# Substitutions in a minibinder against a Micrarchaeota tRNA-binding domain

The target was a tRNA-binding domain-containing protein from Candidatus Micrarchaeota.

Target sequence: MATLEDFQKLDLRVGKVIDVQDADTKKPMYVLKIDFGELGIKQAIAGIKPFYTEEEILNKKFIFVVNIEPKKIANVLSECMILAASFNDKEKVVILQPEKDIEIGSKVS

Starting binder sequence: EEEELSKEQLKWLIEVVEDFLDWIDDMMAEGGGDDEDWKAYKEWMKEVAELAREFLKKLKKALKS

The predicted pose of the binder on its target:
């Protein structure tokens, strides 16, 4: 690890979504399970359900932040957060995906 | 050695983190009133945003050097 330890950073990893379920929440959210290879499988609550179907995200690779404190939401311990971007004030939400340059399961940051 | 990330990679990562913060801000601005699960999610996103802002600050410094 680099000596960037004296500042907080985001640990960004490529993960493959291996399960998608509806969260038991009033707001439309998913419970995702993500395979990060050697880091293992983590779960996440994600507010992307209004923008993406299960089919559009299942078995696909995305970028996640993995060094955050887990939070219990709707009786699910959410352990990582998917990276998304909003365009034109939420008209479009894009989930960030890796290019060839970023190896699966490796650190981005 | 000194370029774990190239200037191109730093610029890209800065943009990614800035876009991520914009997403968080949009989600934080959504109403949900008294929904406890939504409030917990927003609190969590706020914590992540604080971490992301500190990271962004460091990325911008790295780009200048």

All structures and outcomes here were computational predictions, not laboratory measurements.

## Variant 1: p.Asp37Lys

Binding-wise, the p.Asp37Lys variant was predicted to be severely impaired relative to its parent, the starting binder. Asp37, in the binder's second helix, had rested against target Thr25 and Ala74 and hydrogen-bonded to the Ala74 backbone. With lysine, the binder could not be placed reliably. A longer, positive side chain probably could not reproduce that close polar fit. The parent was kept.

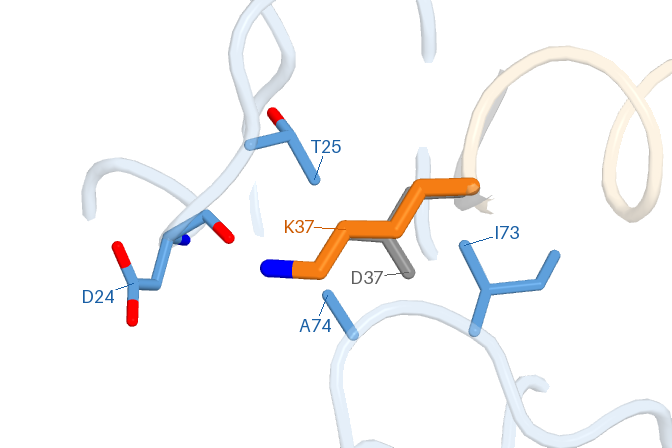
The p.Asp37Lys variant overlaid on the parent's pose near target Thr25 and Ala74, with the old side chain gray, the new one orange and target residues blue. In every panel, a dashed line is a polar contact in that particular model; the text goes by what most predictions agree on, which may be fewer bonds.

## Variant 2: p.Trp23Val and p.Trp44Leu

Together, p.Trp23Val and p.Trp44Leu loosened the binder's predicted hold on the target. In the first helix, Val23 kept target Ala84 and Ala85 but exchanged Val93 for Ser86. In the second, Leu44 retained target Ile68, Lys71 and Met81, losing tryptophan's contacts with Ile73, Ser78 and Cys80 and its hydrogen bond to the Glu69 backbone. Binder Glu43 also lost its salt bridge to target Lys71. Reduced packing was a plausible cause, though neither substitution was tested alone. The parent stayed.

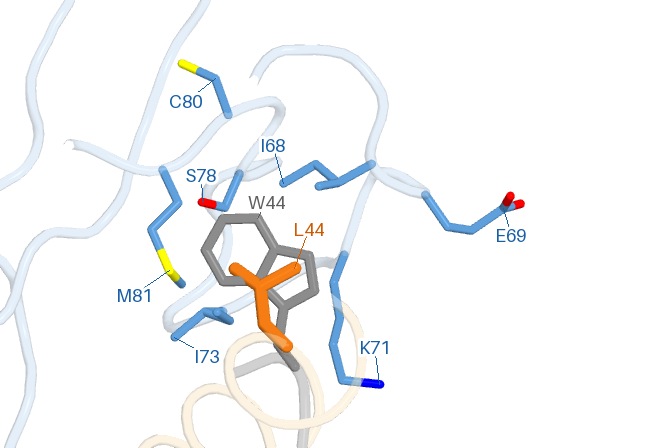
Substitution p.Trp44Leu among target Ile68, Lys71, Ile73 and Met81.

## Variant 3: p.Phe55Ile

The computed effect of p.Phe55Ile on binding was detrimental. Phe55, late in the second helix, had lain against target Phe7, Lys9 and Leu10; isoleucine reached only Lys9 and Leu10. Binder Ala52 also lost target Leu10, and binder Lys58 lost target Phe7. A branched side chain seemed to cover this loop less well than a flat ring, and it was not adopted.

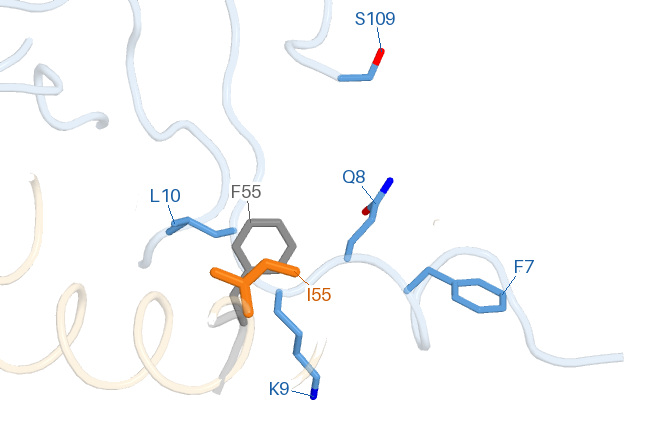
Substitution p.Phe55Ile beside target Phe7, Lys9 and Leu10.

## Variant 4: p.Glu4Gln and p.Tyr41Met

The variant with p.Glu4Gln and p.Tyr41Met was predicted to bind about as well as the parent. Near the binder's N-terminus, Glu4 had only grazed target Ala2, and glutamine made no lasting contact. In the second helix, Met41 preserved tyrosine's packing against target Met29, Ile45 and Ile73 but lacked its hydrogen bond to the Gly47 backbone. This suggested that hydrophobic filling mattered more here than the bond. The parent was unchanged.

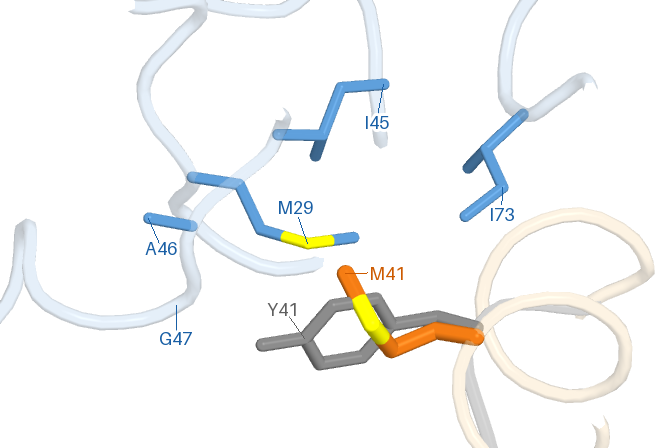
Substitution p.Tyr41Met near target Met29, Ile45, Gly47 and Ile73.

## Variant 5: p.Gly31Pro and p.Phe55Tyr

The outcome of p.Gly31Pro with p.Phe55Tyr was a predicted gain in binding. In the loop between the binder's helices, Pro31 kept glycine's backbone hydrogen bond to target Lys27. Tyr55 stayed on target Lys9 and Leu10, while both it and binder Lys58 lost target Phe7. These contacts did not explain the gain. Proline may have stiffened the loop, or tyrosine may have suited a partly exposed site. This variant became the parent.

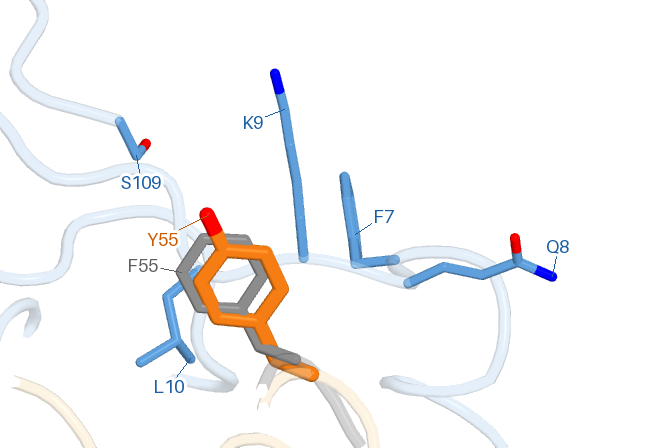
Substitution p.Phe55Tyr beside target Phe7, Lys9 and Leu10.

## Variant 6: p.Leu13Met and p.Asp37Gly

With p.Leu13Met and p.Asp37Gly, modelled binding was greatly impaired. Leu13, in the first helix, had touched target Ser109, and Asp37 had engaged target Thr25 and Ala74. No dependable complex emerged. Glycine removed the side chain and tends to destabilize helices, making it the likelier cause, although Met13 could not be excluded. Both were discarded.

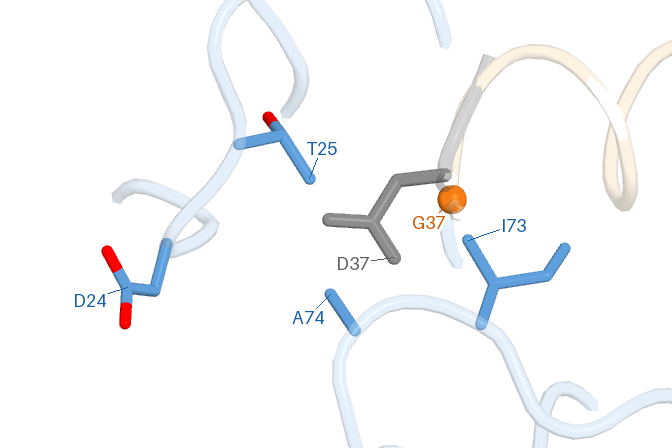
Substitution p.Asp37Gly overlaid on the parent's pose near target Thr25 and Ala74.

## Variant 7: p.Phe20Glu, p.Tyr41His and p.Leu51Phe

Combining p.Phe20Glu, p.Tyr41His and p.Leu51Phe made the predicted hold much looser. In the first helix, Phe20 had covered target Val65, Met81 and Leu83; glutamate kept only Leu83, adding a hydrogen bond to the Ala84 backbone. Binder His41 lost target Ile45 and the bond to Gly47. In the second helix, Phe51 kept target Leu10 and traded Phe7 for Gln8, Lys9, Asn67 and Ile68. Placing a charge on a hydrophobic patch may have outweighed the new contacts, but the effects were inseparable. The parent stood.

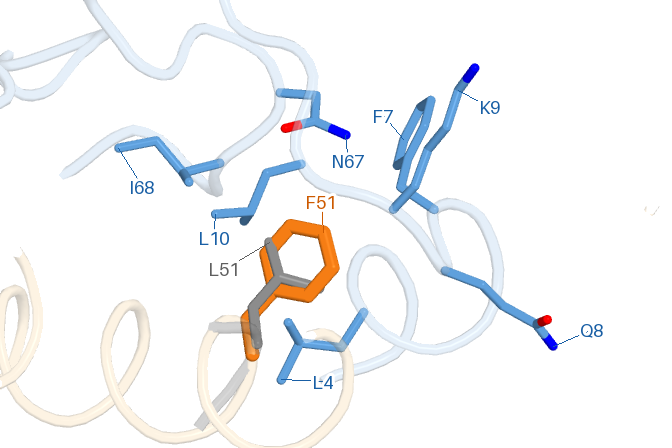
Substitution p.Leu51Phe among target Gln8, Lys9, Leu10, Asn67 and Ile68.

## Variant 8: p.Asp37Tyr and p.Met45Phe

The predicted effect of p.Asp37Tyr and p.Met45Phe on binding was strongly detrimental. The second helix had met target Thr25 and Ala74 through Asp37, and Met81 through Met45; the variant had no credible placement. Either ring might have crowded the interface, but the results with lysine and glycine pointed to the loss of Asp37. Neither substitution was retained.

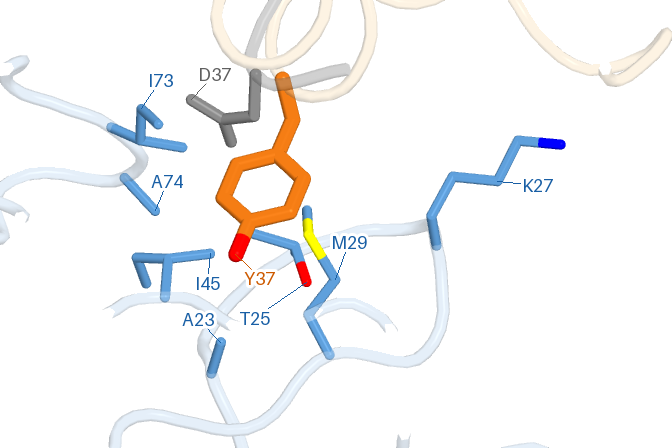
Substitution p.Asp37Tyr overlaid on the parent's pose near target Thr25, Ile73 and Ala74.

## Variant 9: p.Trp44Lys

The p.Trp44Lys variant was expected to bind far worse. Binder Trp44 had filled a largely hydrophobic site lined by target Ile68, Lys71, Ile73, Ser78, Cys80 and Met81. With lysine, the binding arrangement became uncertain. A flexible chain carrying a positive charge beside target Lys71 was probably a poor replacement for a ring. Trp44 stayed.

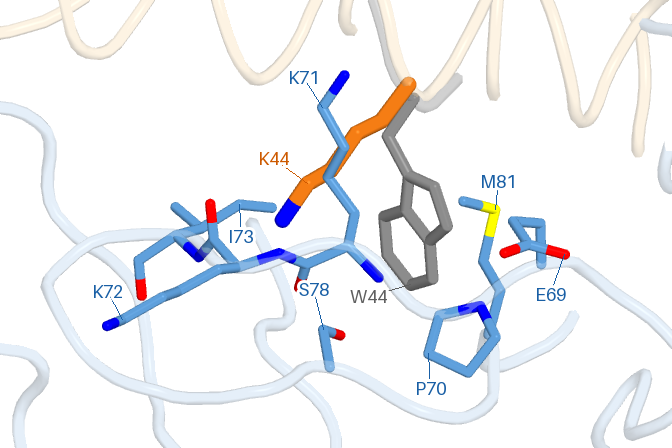
The p.Trp44Lys variant overlaid on the parent's pose near target Lys71, Ile73, Ser78 and Met81.

## Variant 10: p.Glu1Ser

The outcome of p.Glu1Ser was a gain in computed binding. Neither residue at the binder's N-terminus touched the target consistently. Elsewhere, binder Leu51 gained contact with target Gln8, while binder Glu30 lost a salt bridge to target Lys27. The contacts offered no clear explanation. Ser1 was carried into the new parent.

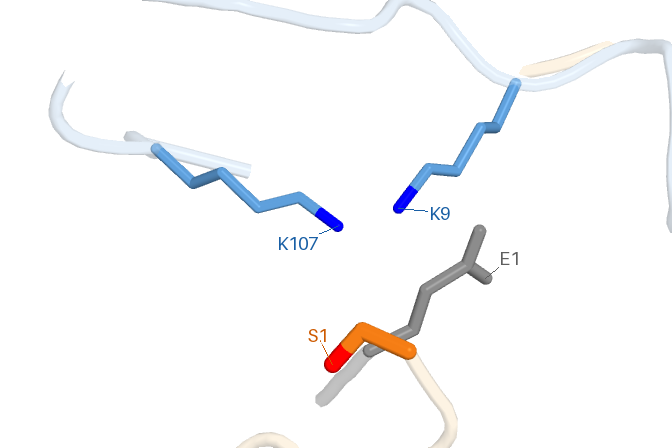
Substitution p.Glu1Ser shown with target Lys9 and Lys107.

## Variant 11: p.Tyr55Met

Binding-wise, the p.Tyr55Met variant was predicted to be markedly impaired. Like tyrosine, binder Met55 touched target Lys9 and Leu10. Other contacts shifted both ways: binder Leu51 lost target Gln8, for instance, while binder Glu30 regained its salt bridge to target Lys27. These shifts hardly explained so large a drop, but together with the isoleucine result it suggested a preference for an aromatic ring. Tyr55 was kept.

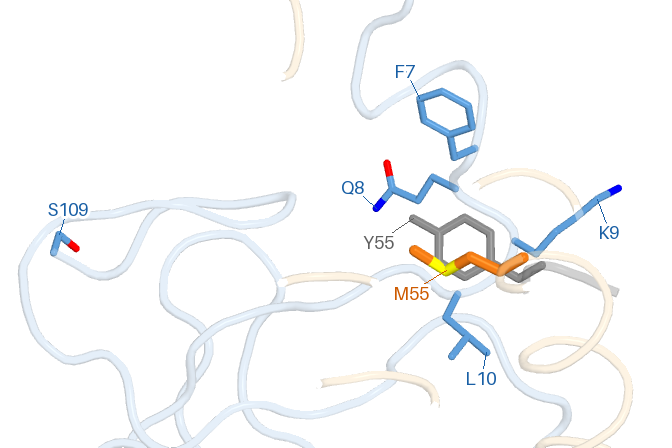
Substitution p.Tyr55Met beside target Lys9 and Leu10.

## Variant 12: p.Glu47Met and p.Tyr55Arg

The pair p.Glu47Met and p.Tyr55Arg left the modelled hold far looser. Glu47, in the second helix, had formed a salt bridge with target Lys71; methionine merely brushed target Glu69. Binder Arg55 kept target Leu10 but lost Lys9, whose charge may have repelled it. Losing either the ion pair or the ring could have contributed. The parent remained.

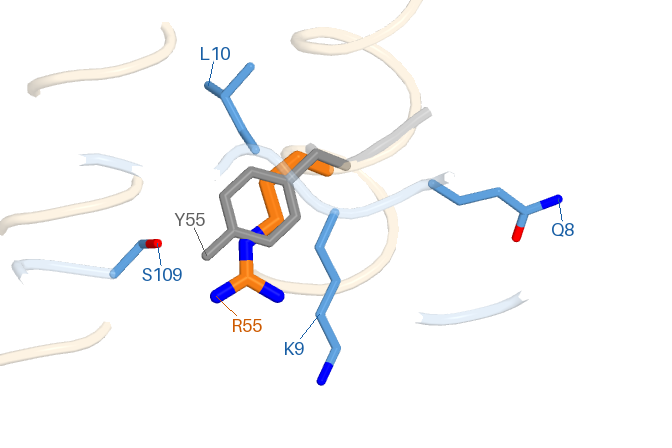
Substitution p.Tyr55Arg near target Lys9 and Leu10.

## Variant 13: p.Asp22Gly, p.Trp44His and p.Leu51Met

The predicted effect of p.Asp22Gly, p.Trp44His and p.Leu51Met on binding was favorable. In the first helix, Gly22 only skimmed target Ser86, as aspartate had. Binder His44 kept target Ile68, Lys71, Ile73, Ser78 and Met81, lost Cys80, and hydrogen-bonded to Ser78 instead of the Glu69 backbone. Unlike leucine or lysine, it offered a flat ring with a polar edge, which may explain why it was tolerated. Binder Met51 kept target Leu10 and exchanged Gln8 for Asn67 and Ile68.

Binder Trp23 also reached target Gly47, binder Met45 touched target Met81, and binder Asp26 gained a backbone hydrogen bond with target Lys90. No single substitution could be credited, and all three entered the new parent.

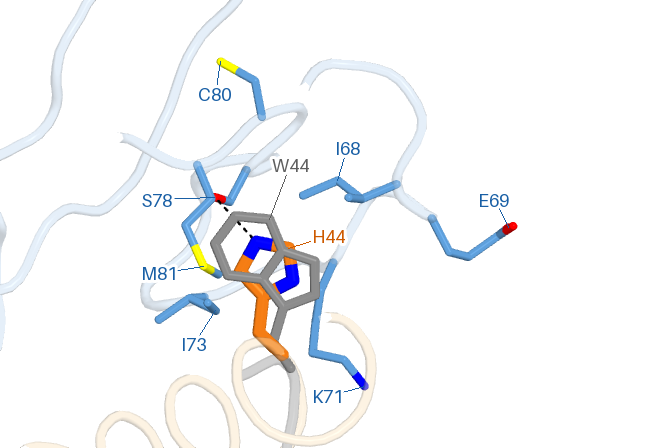
Substitution p.Trp44His among target Ile68, Lys71, Ile73, Ser78 and Met81.

## Variant 14: p.Leu5Trp and p.Lys58Arg

The variant carrying p.Leu5Trp and p.Lys58Arg was computed to bind about as well as the parent. In the binder's N-terminal loop, Trp5 reached target Val108 and Ser109, where leucine had made no stable contact. Late in the second helix, Arg58 replaced lysine's packing against target Phe7 with glancing contacts to Glu5, Phe7, Gln8 and Lys9. These peripheral changes may have been minor or may have cancelled out. Neither was adopted.

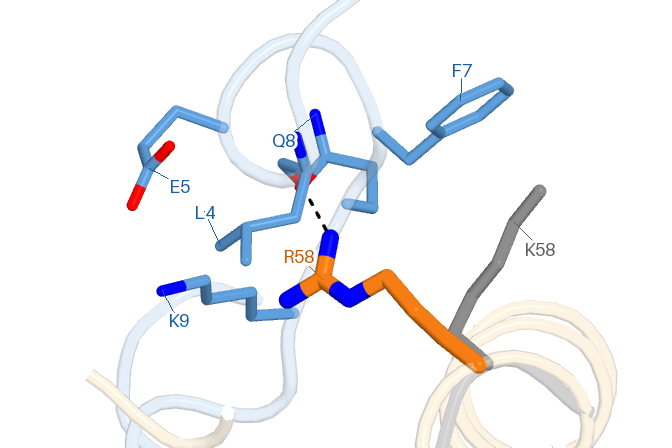
Substitution p.Lys58Arg near target Glu5, Phe7, Gln8 and Lys9.

## Variant 15: p.Pro31Asn, p.Met51Ala and p.Tyr55Glu

The outcome of p.Pro31Asn, p.Met51Ala and p.Tyr55Glu was a large predicted loss of binding, with no well-defined complex. Binder Pro31 had bonded through its backbone to target Lys27, while binder Met51 and Tyr55 had jointly covered target Leu10. Shrinking one and charging the other plausibly stripped that cover, though a more flexible loop could also have contributed. The parent was retained.

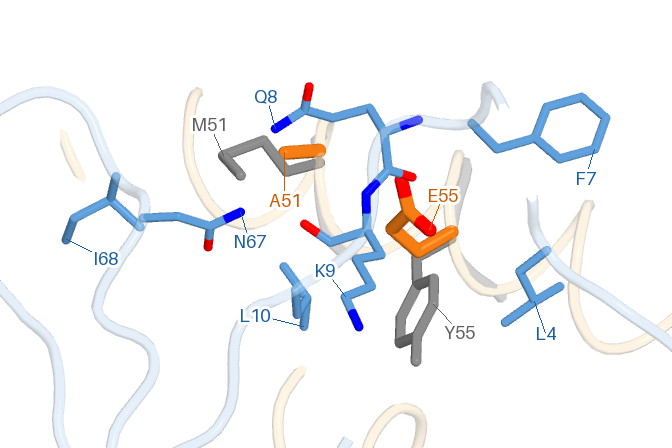
Substitutions p.Tyr55Glu and p.Met51Ala overlaid on the parent's pose near target Lys9, Leu10, Asn67 and Ile68.

## Variant 16: p.Leu5His, p.Glu43Arg and p.Met51Asp

With p.Leu5His, p.Glu43Arg and p.Met51Asp, predicted binding was heavily impaired, and no trustworthy placement was found. Binder Leu5 had lacked regular target contacts. In the second helix, Arg43 removed a salt bridge to target Lys71, and Asp51 put a charge where methionine had met target Leu10, Asn67 and Ile68. Either mismatch might have been responsible. None was carried forward.

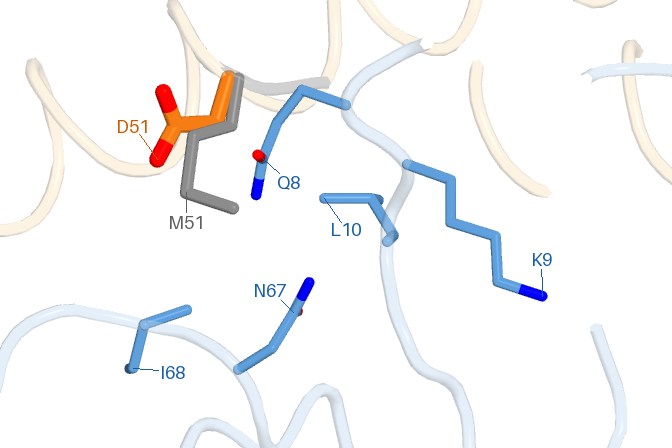
Substitution p.Met51Asp overlaid on the parent's pose near target Leu10, Asn67 and Ile68.

## The final design

Variant 13 was the best overall, with a confidently modelled interface and far better predicted binding than the starting binder. It carried p.Glu1Ser, p.Asp22Gly, p.Gly31Pro, p.Trp44His, p.Leu51Met and p.Phe55Tyr.

Final binder sequence: SEEELSKEQLKWLIEVVEDFLGWIDDMMAEPGGDDEDWKAYKEHMKEVAEMAREYLKKLKKALKS

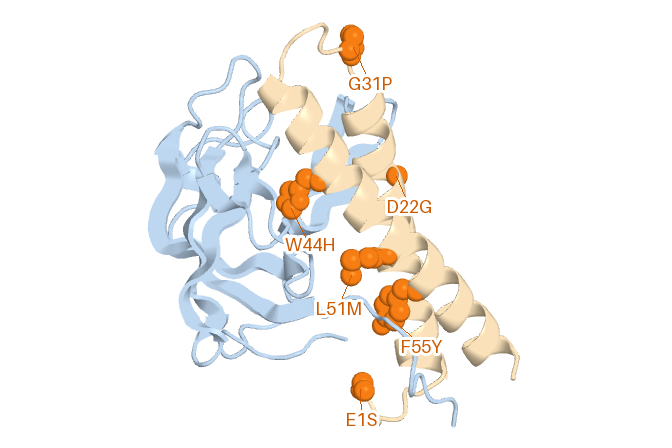
The final complex, with the target pale blue, the binder pale orange and side chains that differ from the start as orange spheres.

## What the predictions favored

The predictions favored broad hydrophobic coverage from both binder helices. In the first, Phe20 lay on target Leu10, Val65, Met81 and Leu83, and Trp23 on a patch including Ala84, Ala85 and Val93, although neither was varied alone. In the second, position 41 accepted tyrosine or methionine against target Met29, Ile45 and Ile73. Position 44 did best with a hydrogen-bonding ring, tryptophan or histidine. Around target Leu10, the better designs had leucine or methionine at 51 and an aromatic residue at 55.

Among polar contacts, the predictions favored keeping binder Asp37 against target Thr25 and Ala74, since every variant that replaced it lost a reliable placement. Binder Glu43 and Glu47 complemented target Lys71, though their importance was inferred only from combined substitutions.

The clearest changes to avoid were lysine at binder position 37 or 44 and loss of the ring at 55. Combined substitutions also argued against charges at 20, 51 or 55 and against small side chains at 23 or 51.